# A nanobody against ribonuclease P protein component 4, mutation by mutation

The starting design is a nanobody modelled against a helical, arginine-rich face of its target, ribonuclease P protein component 4 from Methanocella. All structures and binding outcomes here come from computation rather than measurement.

Target sequence: MKGKSKKGRDQRSFNVDLANQRIERLFEMAAEVYPERPDLADRYVDIARRISMRHRVSIPRELKRNVCKDCYAYLRPGSNARVRADGHNVVITCLKCGGVRRYPYK

Starting design: QVQLVESGGGLVQAGGSLRLACIASGRAFILMVMAWFRQAPGKEREFVAAIDLILDSTYYGESVKGRFTISRDNAKNTVYLQMNRLKPEDTAVYFCAANISYDLDVERPENYDFWGQGTQVTVSS

This is the structural model for those sequences.
């Protein structure tokens, strides 16, 4: 008998892919709903974070910038988030809680 | 907090059709995986169909593929199970279930957090 079966590895790969699809869809939904219901946008990204933690799947880096690392609000640049360039960094300020994060240019 | 109310069960002749409805109360309808399970007397609960409302993906048990269709109506917070070409073997209590914990195995009843009371479907030969 081989160790962990090929079916077991295939199931884990399928589960990771499904979790990623749900995470990406939830961020799309948050962007669509934010102008009218920012409270729902916050809820959608909260659920994406729960999926990420439950299934140990990282939220893609580009999407992490749309979530405040301090208060976890969905961040829309130009609305509830201020984005500035600082030499070699992108600086994102959450206008809800005041949290500031710096990211190097992509 | 989610409450589920099924309707549409009844008695039908073999070859006939029924449409079950499950109305979900609560705010998070479009964030759920909703499913139908059925249980005949003396048998274990069997997976029938599920819909992932985030991904708009559908899943069917082998015994119902091609005959049953699960669908949604977001305006009414309702999931439907259209059951066509019914057989006596489809006789069971049908339960609506909702999973908001985002477990990935939609066919396991233990992954569903909320359940309806069930509706009887009886298919006469």
């Amino acid at each position: 008998m081989k160790g962990k079966s090929k079916k077991g590895r295939d199931q884990r790969s399928f589960n990771v892919d499904l979790a990623n699809q749900r995470i990406e869809r939830l961020f799309e939904m948050a962007a669509e709903v934010y102008p009218e219901r920012p409270d729902l946008a916050d809820r959608y990204v909260d659920i994406a974070r729960r999926i990420s933690m439950r299934h140990r799947v990282s939220i893609p880096r580009e999407l992490k910038r749309n979530v405040c690392k301090d208060c976890y609000a969905y961040l829309r640049p130009g609305s509830n988030a201020r984005v500035r360039a600082d030499g070699h960094n992108v600086v994102i300020t959450c206008l809800k809680c005041g949290g500031v994060r710096r990211y190097p240019y992509k | 907090q989610v409450q589920l109310v099924e309707s549409g069960g009844g008695l039908v002749q073999a070859g006939g059709s029924l449409r079950l409805a499950c109305i979900a109360s609560g705010r998070a309808f479009i964030l759920m995986v909703m499913a139908w399970f059925r249980q005949a007397p003396g048998k274990e609960r069997e997976f029938v169909a599920a819909i992932d409302l985030i991904l708009d993906s559908t899943y069917y048990g082998e015994s119902v593929k091609g005959r049953f269709t699960i669908s949604r109506d977001n305006a009414k917070n309702t999931v439907y199970l259209q059951m066509n070409r019914l057989k006596p073997e489809d006789t069971a209590v049908y339960f609506c279930a909702a999973n908001i914990s985002y477990d990935l195995d939609v066919e396991r009843p233990e992954n569903y957090d909320f359940w309806g009371q069930g509706t009887q479907v009886t298919v006469s030969s």

Residues are numbered sequentially along each chain, not by an antibody scheme. All three binding loops reach the target. In CDR1, binder Ile30 rests on target Met29 and Leu31 on Tyr44 and Ile47, while Arg27 pairs with target Asp39 near the like-charged Arg37. In CDR2, Asp52 forms a salt bridge with target Arg22, and Ile54 and Leu55 cover the same helix. In CDR3, Tyr102 lies against target Ile47 and Ile51, Asp103 pairs with Arg54, and Leu104 sits among Asn15, Leu18, Arg22 and His55.

Every mutation is in the binder, and each variant is compared with the parent sequence, the best design up to that point.

## Ala28 to Asp

Binder Ala28, in CDR1, only grazes target Arg43. Assuming the binder acquires Asp here, the complex is predicted to be far more stable.

Asp28 forms a salt bridge with Arg43, and giving that positive charge a partner probably explains the gain. This variant becomes the parent sequence.

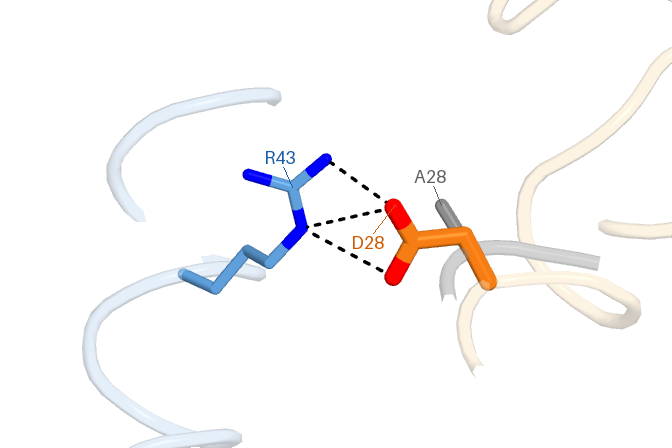
Ala28 to Asp beside target Arg43, with the old side chain gray, the new one orange and the target's residues blue. Throughout, dashed lines are the polar contacts of just the one model drawn; the text goes by what most predictions agree on, which may be fewer bonds.

## Ser101 to Thr

Binder Ser101, in CDR3, brushes target Arg22. The Thr mutant is expected to bind about as avidly as the parent sequence.

Thr101 rests against Arg22, and binder Asp103 gains a backbone hydrogen bond to that arginine. These extra contacts evidently add little, and Ser stays.

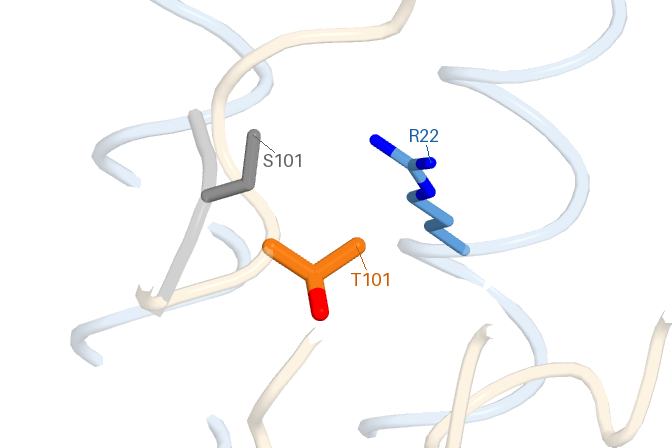
Ser101 to Thr beside target Arg22.

## Ile100 to Val and Tyr102 to Thr

In CDR3, Ile100 skims target Arg43 and Ile47, while Tyr102 leans on Ile47 and Arg50 and makes a backbone hydrogen bond to His55. Provided both mutations are present, the binder's predicted hold tightens.

Val100 settles against Ile47, Thr102 meets Ile51 and keeps the His55 bond, and binder Asp103 gains a backbone hydrogen bond to Arg22. Smaller side chains may let the loop sit closer, though neither mutation can be credited alone. Both are carried forward.

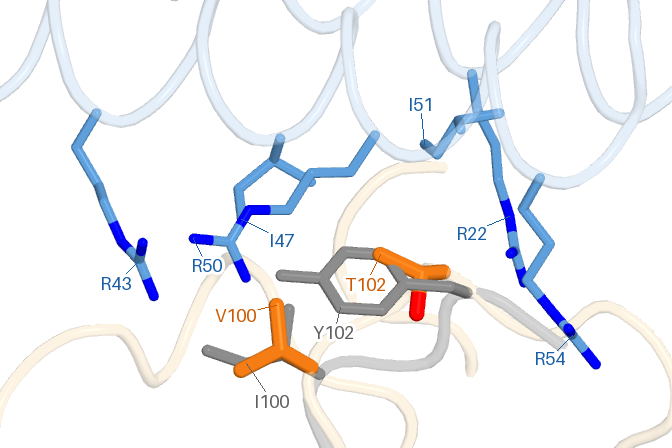
Ile100 to Val and Tyr102 to Thr among target Arg22, Arg43, Ile47, Arg50, Ile51 and Arg54.

## Asp52 to Gly

Binder Asp52 makes the CDR2 salt bridge to target Arg22. With Gly in its place, the computed call is far worse.

Gly52 has only faint contact with target Phe14, Leu18 and Gln21, and the binder shifts. Its Leu31 finds new partners, but Asp28 loses target Arg43 and Ile54 leaves Arg25. The Arg22 salt bridge seems to position the whole binder, and Asp52 stays.

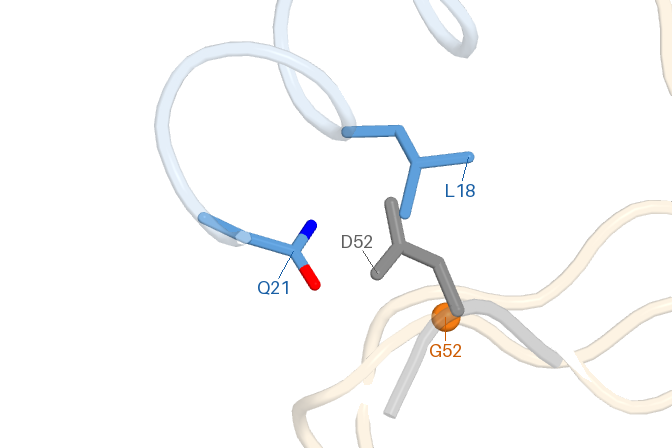
Asp52 to Gly near target Leu18 and Gln21, with the old binder laid onto the new pose.

## Asp103 to Glu

Binder Asp103 has a salt bridge to target Arg54 and a backbone hydrogen bond to Arg22. Assuming it becomes Glu, the modelled complex is about as stable as before.

Glu103 keeps both interactions, so the site appears to have room for the longer side chain. The parent sequence is unchanged.

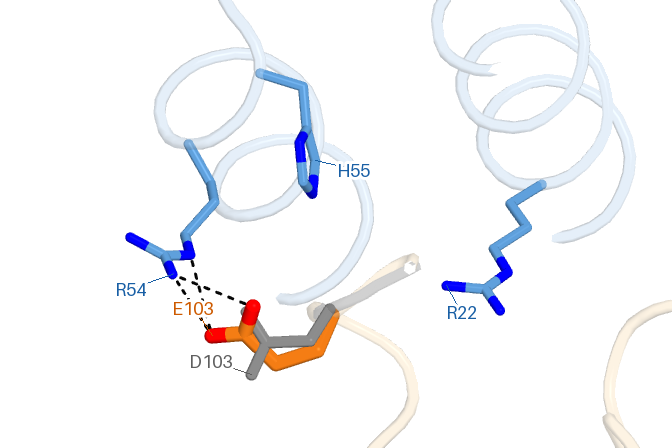
Asp103 to Glu with target Arg22, Arg54 and His55.

## Phe29 to Val, Asp103 to Glu and Arg108 to Leu

Neither Phe29 in CDR1 nor Arg108 in CDR3 touches the target steadily, while Asp103 engages target Arg22 and Arg54. This triple mutant is predicted to bind more avidly than the parent sequence.

The binder shifts. Its Ile30 trades target Met29 for Arg43 and Ile47, Asp28 gains a backbone hydrogen bond to Arg43, and Arg27 escapes that like charge, although Leu31 loses Tyr44. Val29 grazes Arg43, Leu108 stays clear, and Glu103 keeps only its salt bridge.

Glu103 alone made no difference, so the gain probably involves one or both other mutations, perhaps by reseating CDR1 or removing positive charge. All three join the parent sequence.

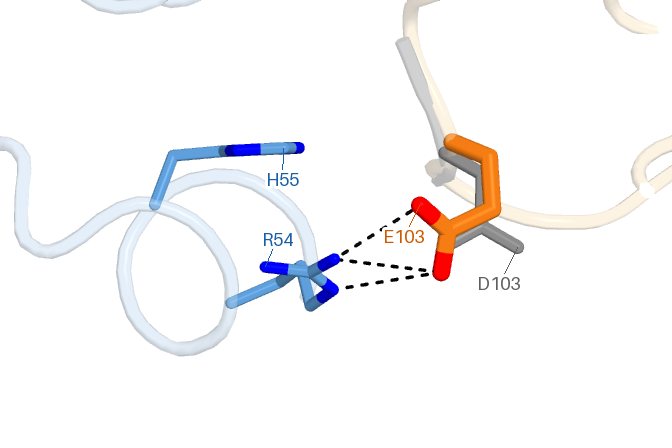
Asp103 to Glu, within the triple mutant, beside target Arg54 and His55.

## Leu104 to Glu

Binder Leu104 nestles among target Asn15, Leu18, Arg22 and His55. Provided Glu replaces it, the hold is expected to loosen sharply.

Glu104 forms a salt bridge with Arg54 instead, and binder Thr102 loses its contact with Arg50 and its bond to His55. The new charge pair apparently cannot repay the lost hydrophobic packing, so Leu stays.

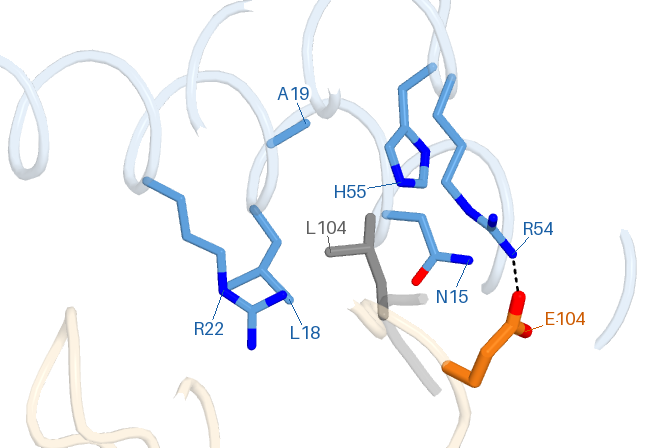
Leu104 to Glu with target Asn15, Leu18, Ala19, Arg22, Arg54 and His55.

## Asn99 to Met

Binder Asn99, in CDR3, has no lasting contact with the target. For Met at this position, the predicted call is better.

Met99 makes none either, although binder Glu103 regains its backbone hydrogen bond to target Arg22. Direct contacts do not explain the gain, which may come from the loop's shape. Met99 is carried forward.

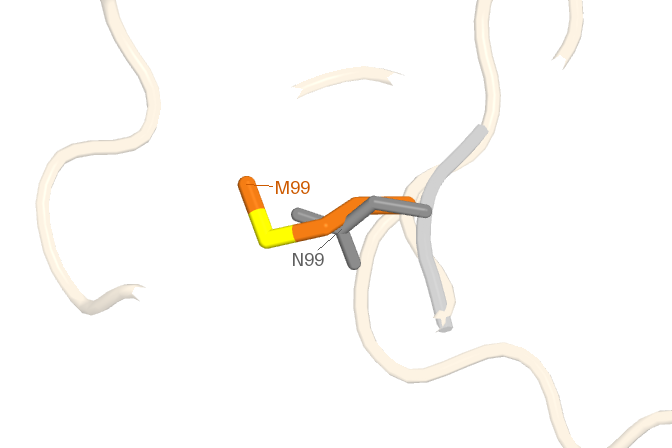
Asn99 to Met, with no target residue close enough to draw.

## Leu55 to Pro

Binder Leu55, in CDR2, lies across target Gln21, Arg22 and Arg25. Assuming the binder acquires Pro here, the complex is predicted to be much less stable.

No reliable binding arrangement emerges. Proline offers less surface and restricts the backbone, and either could unseat the loop. Leu55 is retained.

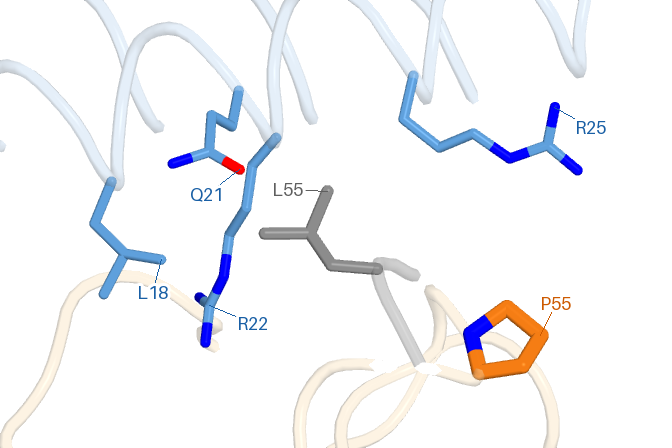
Leu55 to Pro near target Leu18, Gln21, Arg22 and Arg25, with the variant laid onto the earlier design's pose.

## Leu55 to Arg

The same leucine, against target Gln21, Arg22 and Arg25, now becomes Arg. This mutant is expected to bind far less avidly than the parent sequence.

Arg55 touches Leu18, Gln21 and Arg22 and hydrogen-bonds to Gln21, but gives up Arg25. Like proline, it probably misses leucine's fit over the arginines' nonpolar stems, and it also brings positive charge beside them. Leu stays.

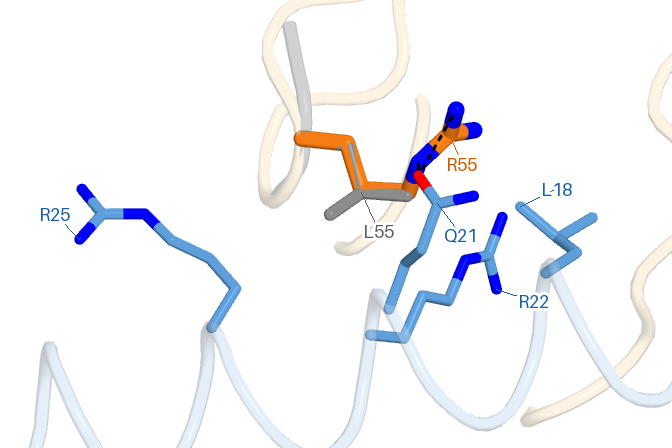
Leu55 to Arg among target Leu18, Gln21, Arg22 and Arg25.

## Ile30 to Leu, Ile54 to Ser and Leu104 to Arg

Binder Ile30 contacts target Leu40, Arg43, Tyr44 and Ile47; Ile54 covers Arg25, Leu26 and Met29; and Leu104 meets Asn15, Leu18 and His55. Provided all three change, the modelled hold loosens greatly.

The binder cannot be placed with confidence. Ser removes hydrophobic bulk and Arg adds charge to a positive face, but the effects cannot be separated. None is kept.

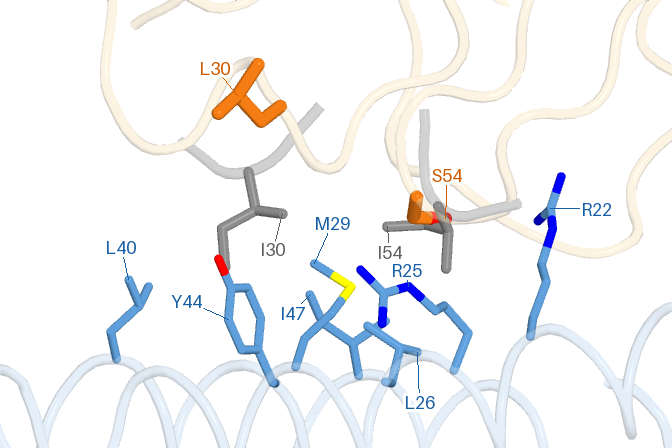
Ile30 to Leu and Ile54 to Ser near target Arg22, Arg25, Leu26, Met29, Leu40, Tyr44 and Ile47, with the variant laid onto the earlier design's pose.

## Asp52 to Ser

Ser replaces the binder aspartate that pairs with target Arg22. The computed call is far worse.

The binder's position becomes uncertain. A hydroxyl can hydrogen-bond but has no charge, so polarity alone seems insufficient here. Asp52 remains.

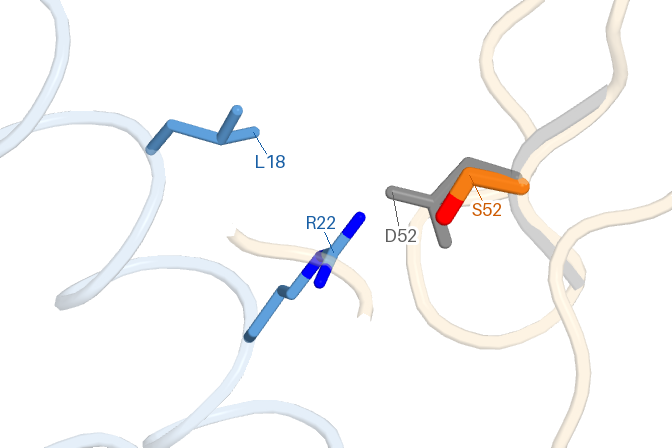
Asp52 to Ser near target Leu18 and Arg22, with the variant laid onto the earlier design's pose.

## Ile30 to Met, Thr102 to Tyr and Glu103 to Gln

Binder Ile30 sits among target Leu40, Arg43, Tyr44 and Ile47; Thr102 contacts Arg50, Ile51 and His55; and Glu103 engages Arg22 and Arg54. Assuming all three mutations are made, the predicted complex is far less stable.

Met30 retains only Tyr44 and Ile47, Tyr102 adds Ile47, and Gln103 keeps just a hydrogen bond to Arg54. Poorer packing at position 30 is one plausible cause, but it is not isolated. The parent sequence stands.

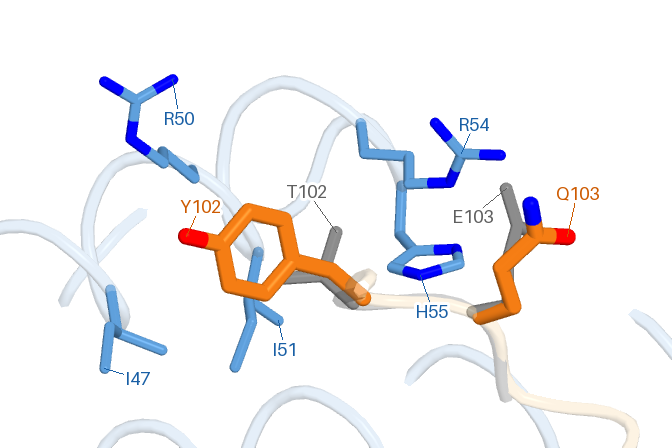
Thr102 to Tyr and Glu103 to Gln with target Ile47, Arg50, Ile51, Arg54 and His55.

## Asp28 to Gly, Tyr59 to Gly and Leu104 to Gly

Binder Asp28 has a backbone hydrogen bond to target Arg43, Tyr59 in CDR2 grazes Leu18, and Leu104 lies against Asn15, Leu18 and His55. The triple glycine mutant is expected to bind much less avidly.

Gly28 keeps its backbone bond, but Gly59 and Gly104 lose touch with the target. The binder shifts, with Leu55 leaving target Arg25 and Thr102 leaving Ile51 and His55, despite new contacts with Arg22 and Arg54. Lost packing and greater flexibility may both contribute. The variant is dropped.

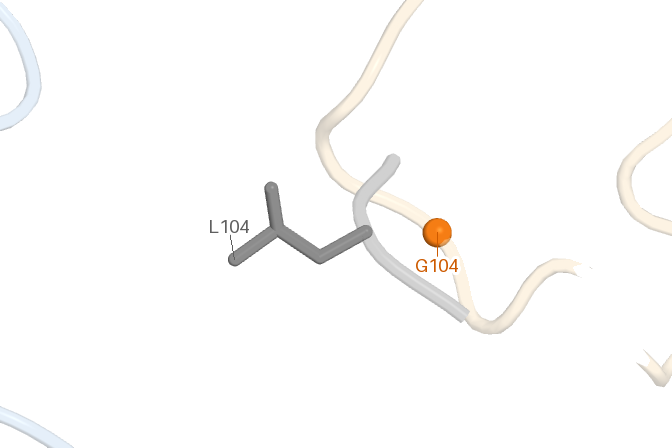
Leu104 to Gly, with the old binder laid onto the new pose and no target residue close enough to draw.

## Tyr59 to Ile, Glu103 to Leu and Leu104 to Phe

Binder Tyr59 skims target Leu18, Glu103 engages Arg22 and Arg54, and Leu104 touches Asn15, Leu18 and His55. Provided these mutations are present, the predicted hold loosens.

Ile59 makes no lasting contact, Leu103 merely leans on Arg54, and Phe104 spreads to Ala19, Arg22 and Ile51 as well. Touching more residues need not mean fitting better, though no single mutation can be blamed. None is carried forward.

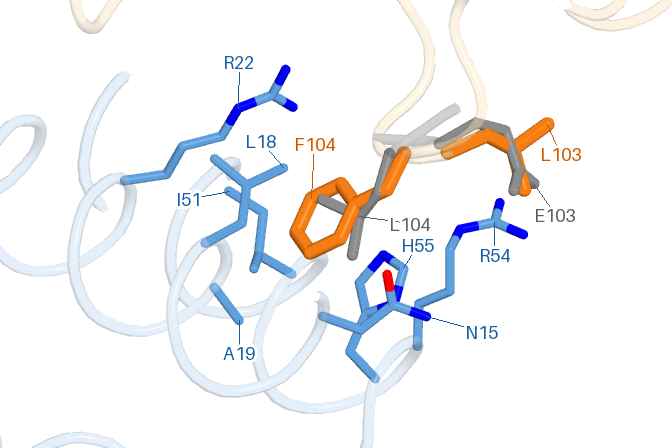
Glu103 to Leu and Leu104 to Phe with target Asn15, Leu18, Ala19, Arg22, Ile51, Arg54 and His55.

## Asp52 to Leu

Leu replaces binder Asp52, the partner of target Arg22. The call from modelling is far worse.

No dependable pose is found. Leucine roughly matches aspartate's shape, which suggests that the carboxylate is what matters. Asp stays.

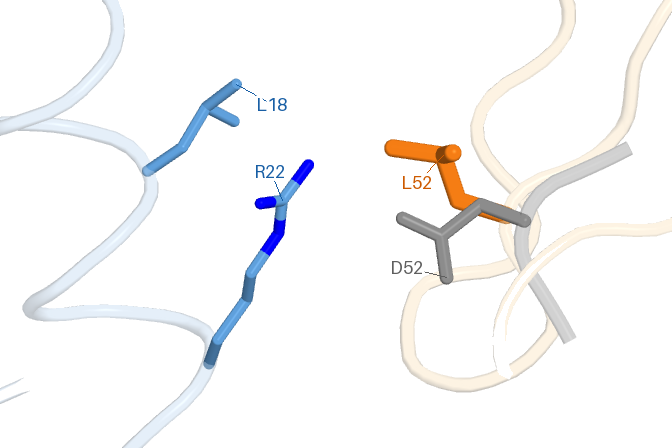
Asp52 to Leu near target Leu18 and Arg22.

## Ile30 to Leu, Met32 to Trp and Leu55 to Gln

Binder Ile30 contacts target Leu40, Arg43, Tyr44 and Ile47; Met32, in CDR1, spans Arg22 and Ile47; and Leu55 covers Gln21, Arg22 and Arg25. Assuming all three change, the complex is expected to be far less stable.

The binder has no clear placement. Trp may crowd the interface and Gln may weaken hydrophobic packing, but neither is tested alone. The parent sequence is kept.

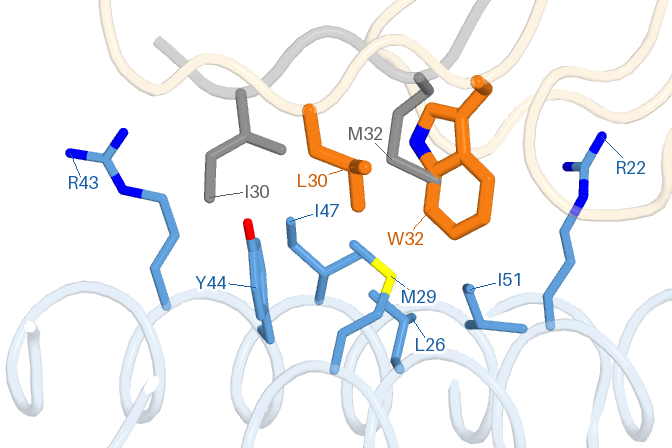
Ile30 to Leu and Met32 to Trp near target Arg22, Leu26, Met29, Arg43, Tyr44, Ile47 and Ile51.

## Met32 to Asn and Asp52 to Glu

Both binder residues meet target Arg22, Asp52 through its salt bridge and Met32 by packing that extends to Ile47. The double mutant is predicted to bind far less avidly.

Again the pose is unresolved. Glu preserves the charge, so its extra length, the loss of methionine's nonpolar surface, or both may be responsible. Neither mutation is kept.

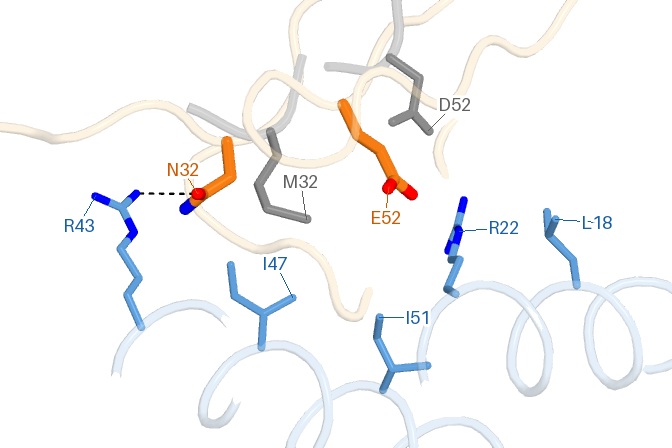
Met32 to Asn and Asp52 to Glu near target Leu18, Arg22, Arg43, Ile47 and Ile51.

## Glu103 to Lys

Binder Glu103 has a salt bridge to target Arg54 and a backbone hydrogen bond to Arg22. Provided Lys replaces it, the predicted hold stays about the same.

Lys103 keeps the backbone bond and lies along Arg54, while binder Thr102 gains a hydrogen bond to that arginine. The salt bridge thus appears dispensable, perhaps because these contacts compensate. Glu103 remains.

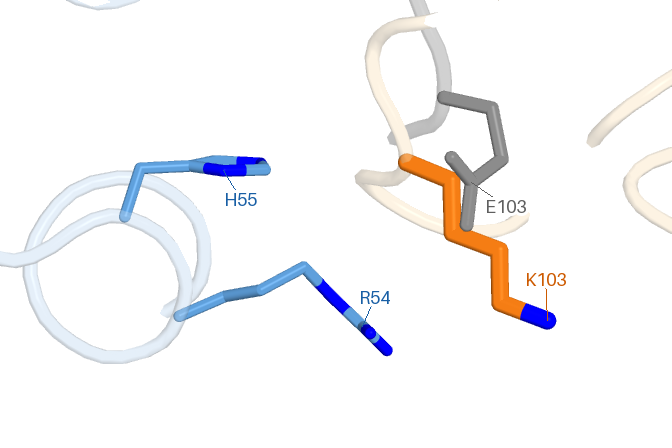
Glu103 to Lys beside target Arg54 and His55.

## The final design and what the target favors

The best design is the parent sequence reached with Asn99 to Met. It also carries Ala28 to Asp, Phe29 to Val, Ile100 to Val, Tyr102 to Thr, Asp103 to Glu and Arg108 to Leu. Its interface is confidently modelled, and it is predicted to bind far better than the starting design.

Final sequence: QVQLVESGGGLVQAGGSLRLACIASGRDVILMVMAWFRQAPGKEREFVAAIDLILDSTYYGESVKGRFTISRDNAKNTVYLQMNRLKPEDTAVYFCAAMVSTELDVELPENYDFWGQGTQVTVSS

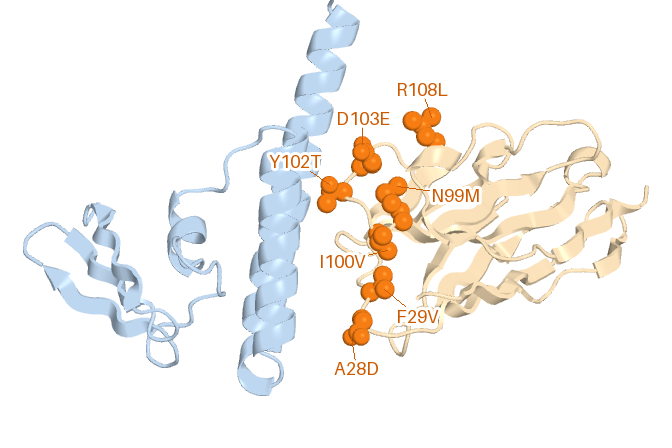
The final complex, with the target pale blue, the binder pale orange and side chains that differ from the start as orange spheres.

The predictions favor acids in particular places, above all binder Asp52 against target Arg22. Asp28 near target Arg43 also helps, although its salt bridge gives way to a backbone hydrogen bond in the final model. Position 103 is more permissive, accepting Asp, Glu or Lys.

They also favor aliphatic side chains: Leu55 across target Gln21, Arg22 and Arg25, and Leu104 against Asn15, Leu18 and His55. Binder Ile30, Met32 and Ile54 complete the packing, chiefly around target Leu26, Met29, Tyr44 and Ile47, though they were changed only in combinations. In CDR3, the compact pair Val100 and Thr102 is preferred, along with Met99 away from the interface.

The changes to avoid, by these predictions, are removing the carboxylate at position 52, putting Pro or Arg at 55, and trading Leu104 for a charged residue, even one that gains a salt bridge.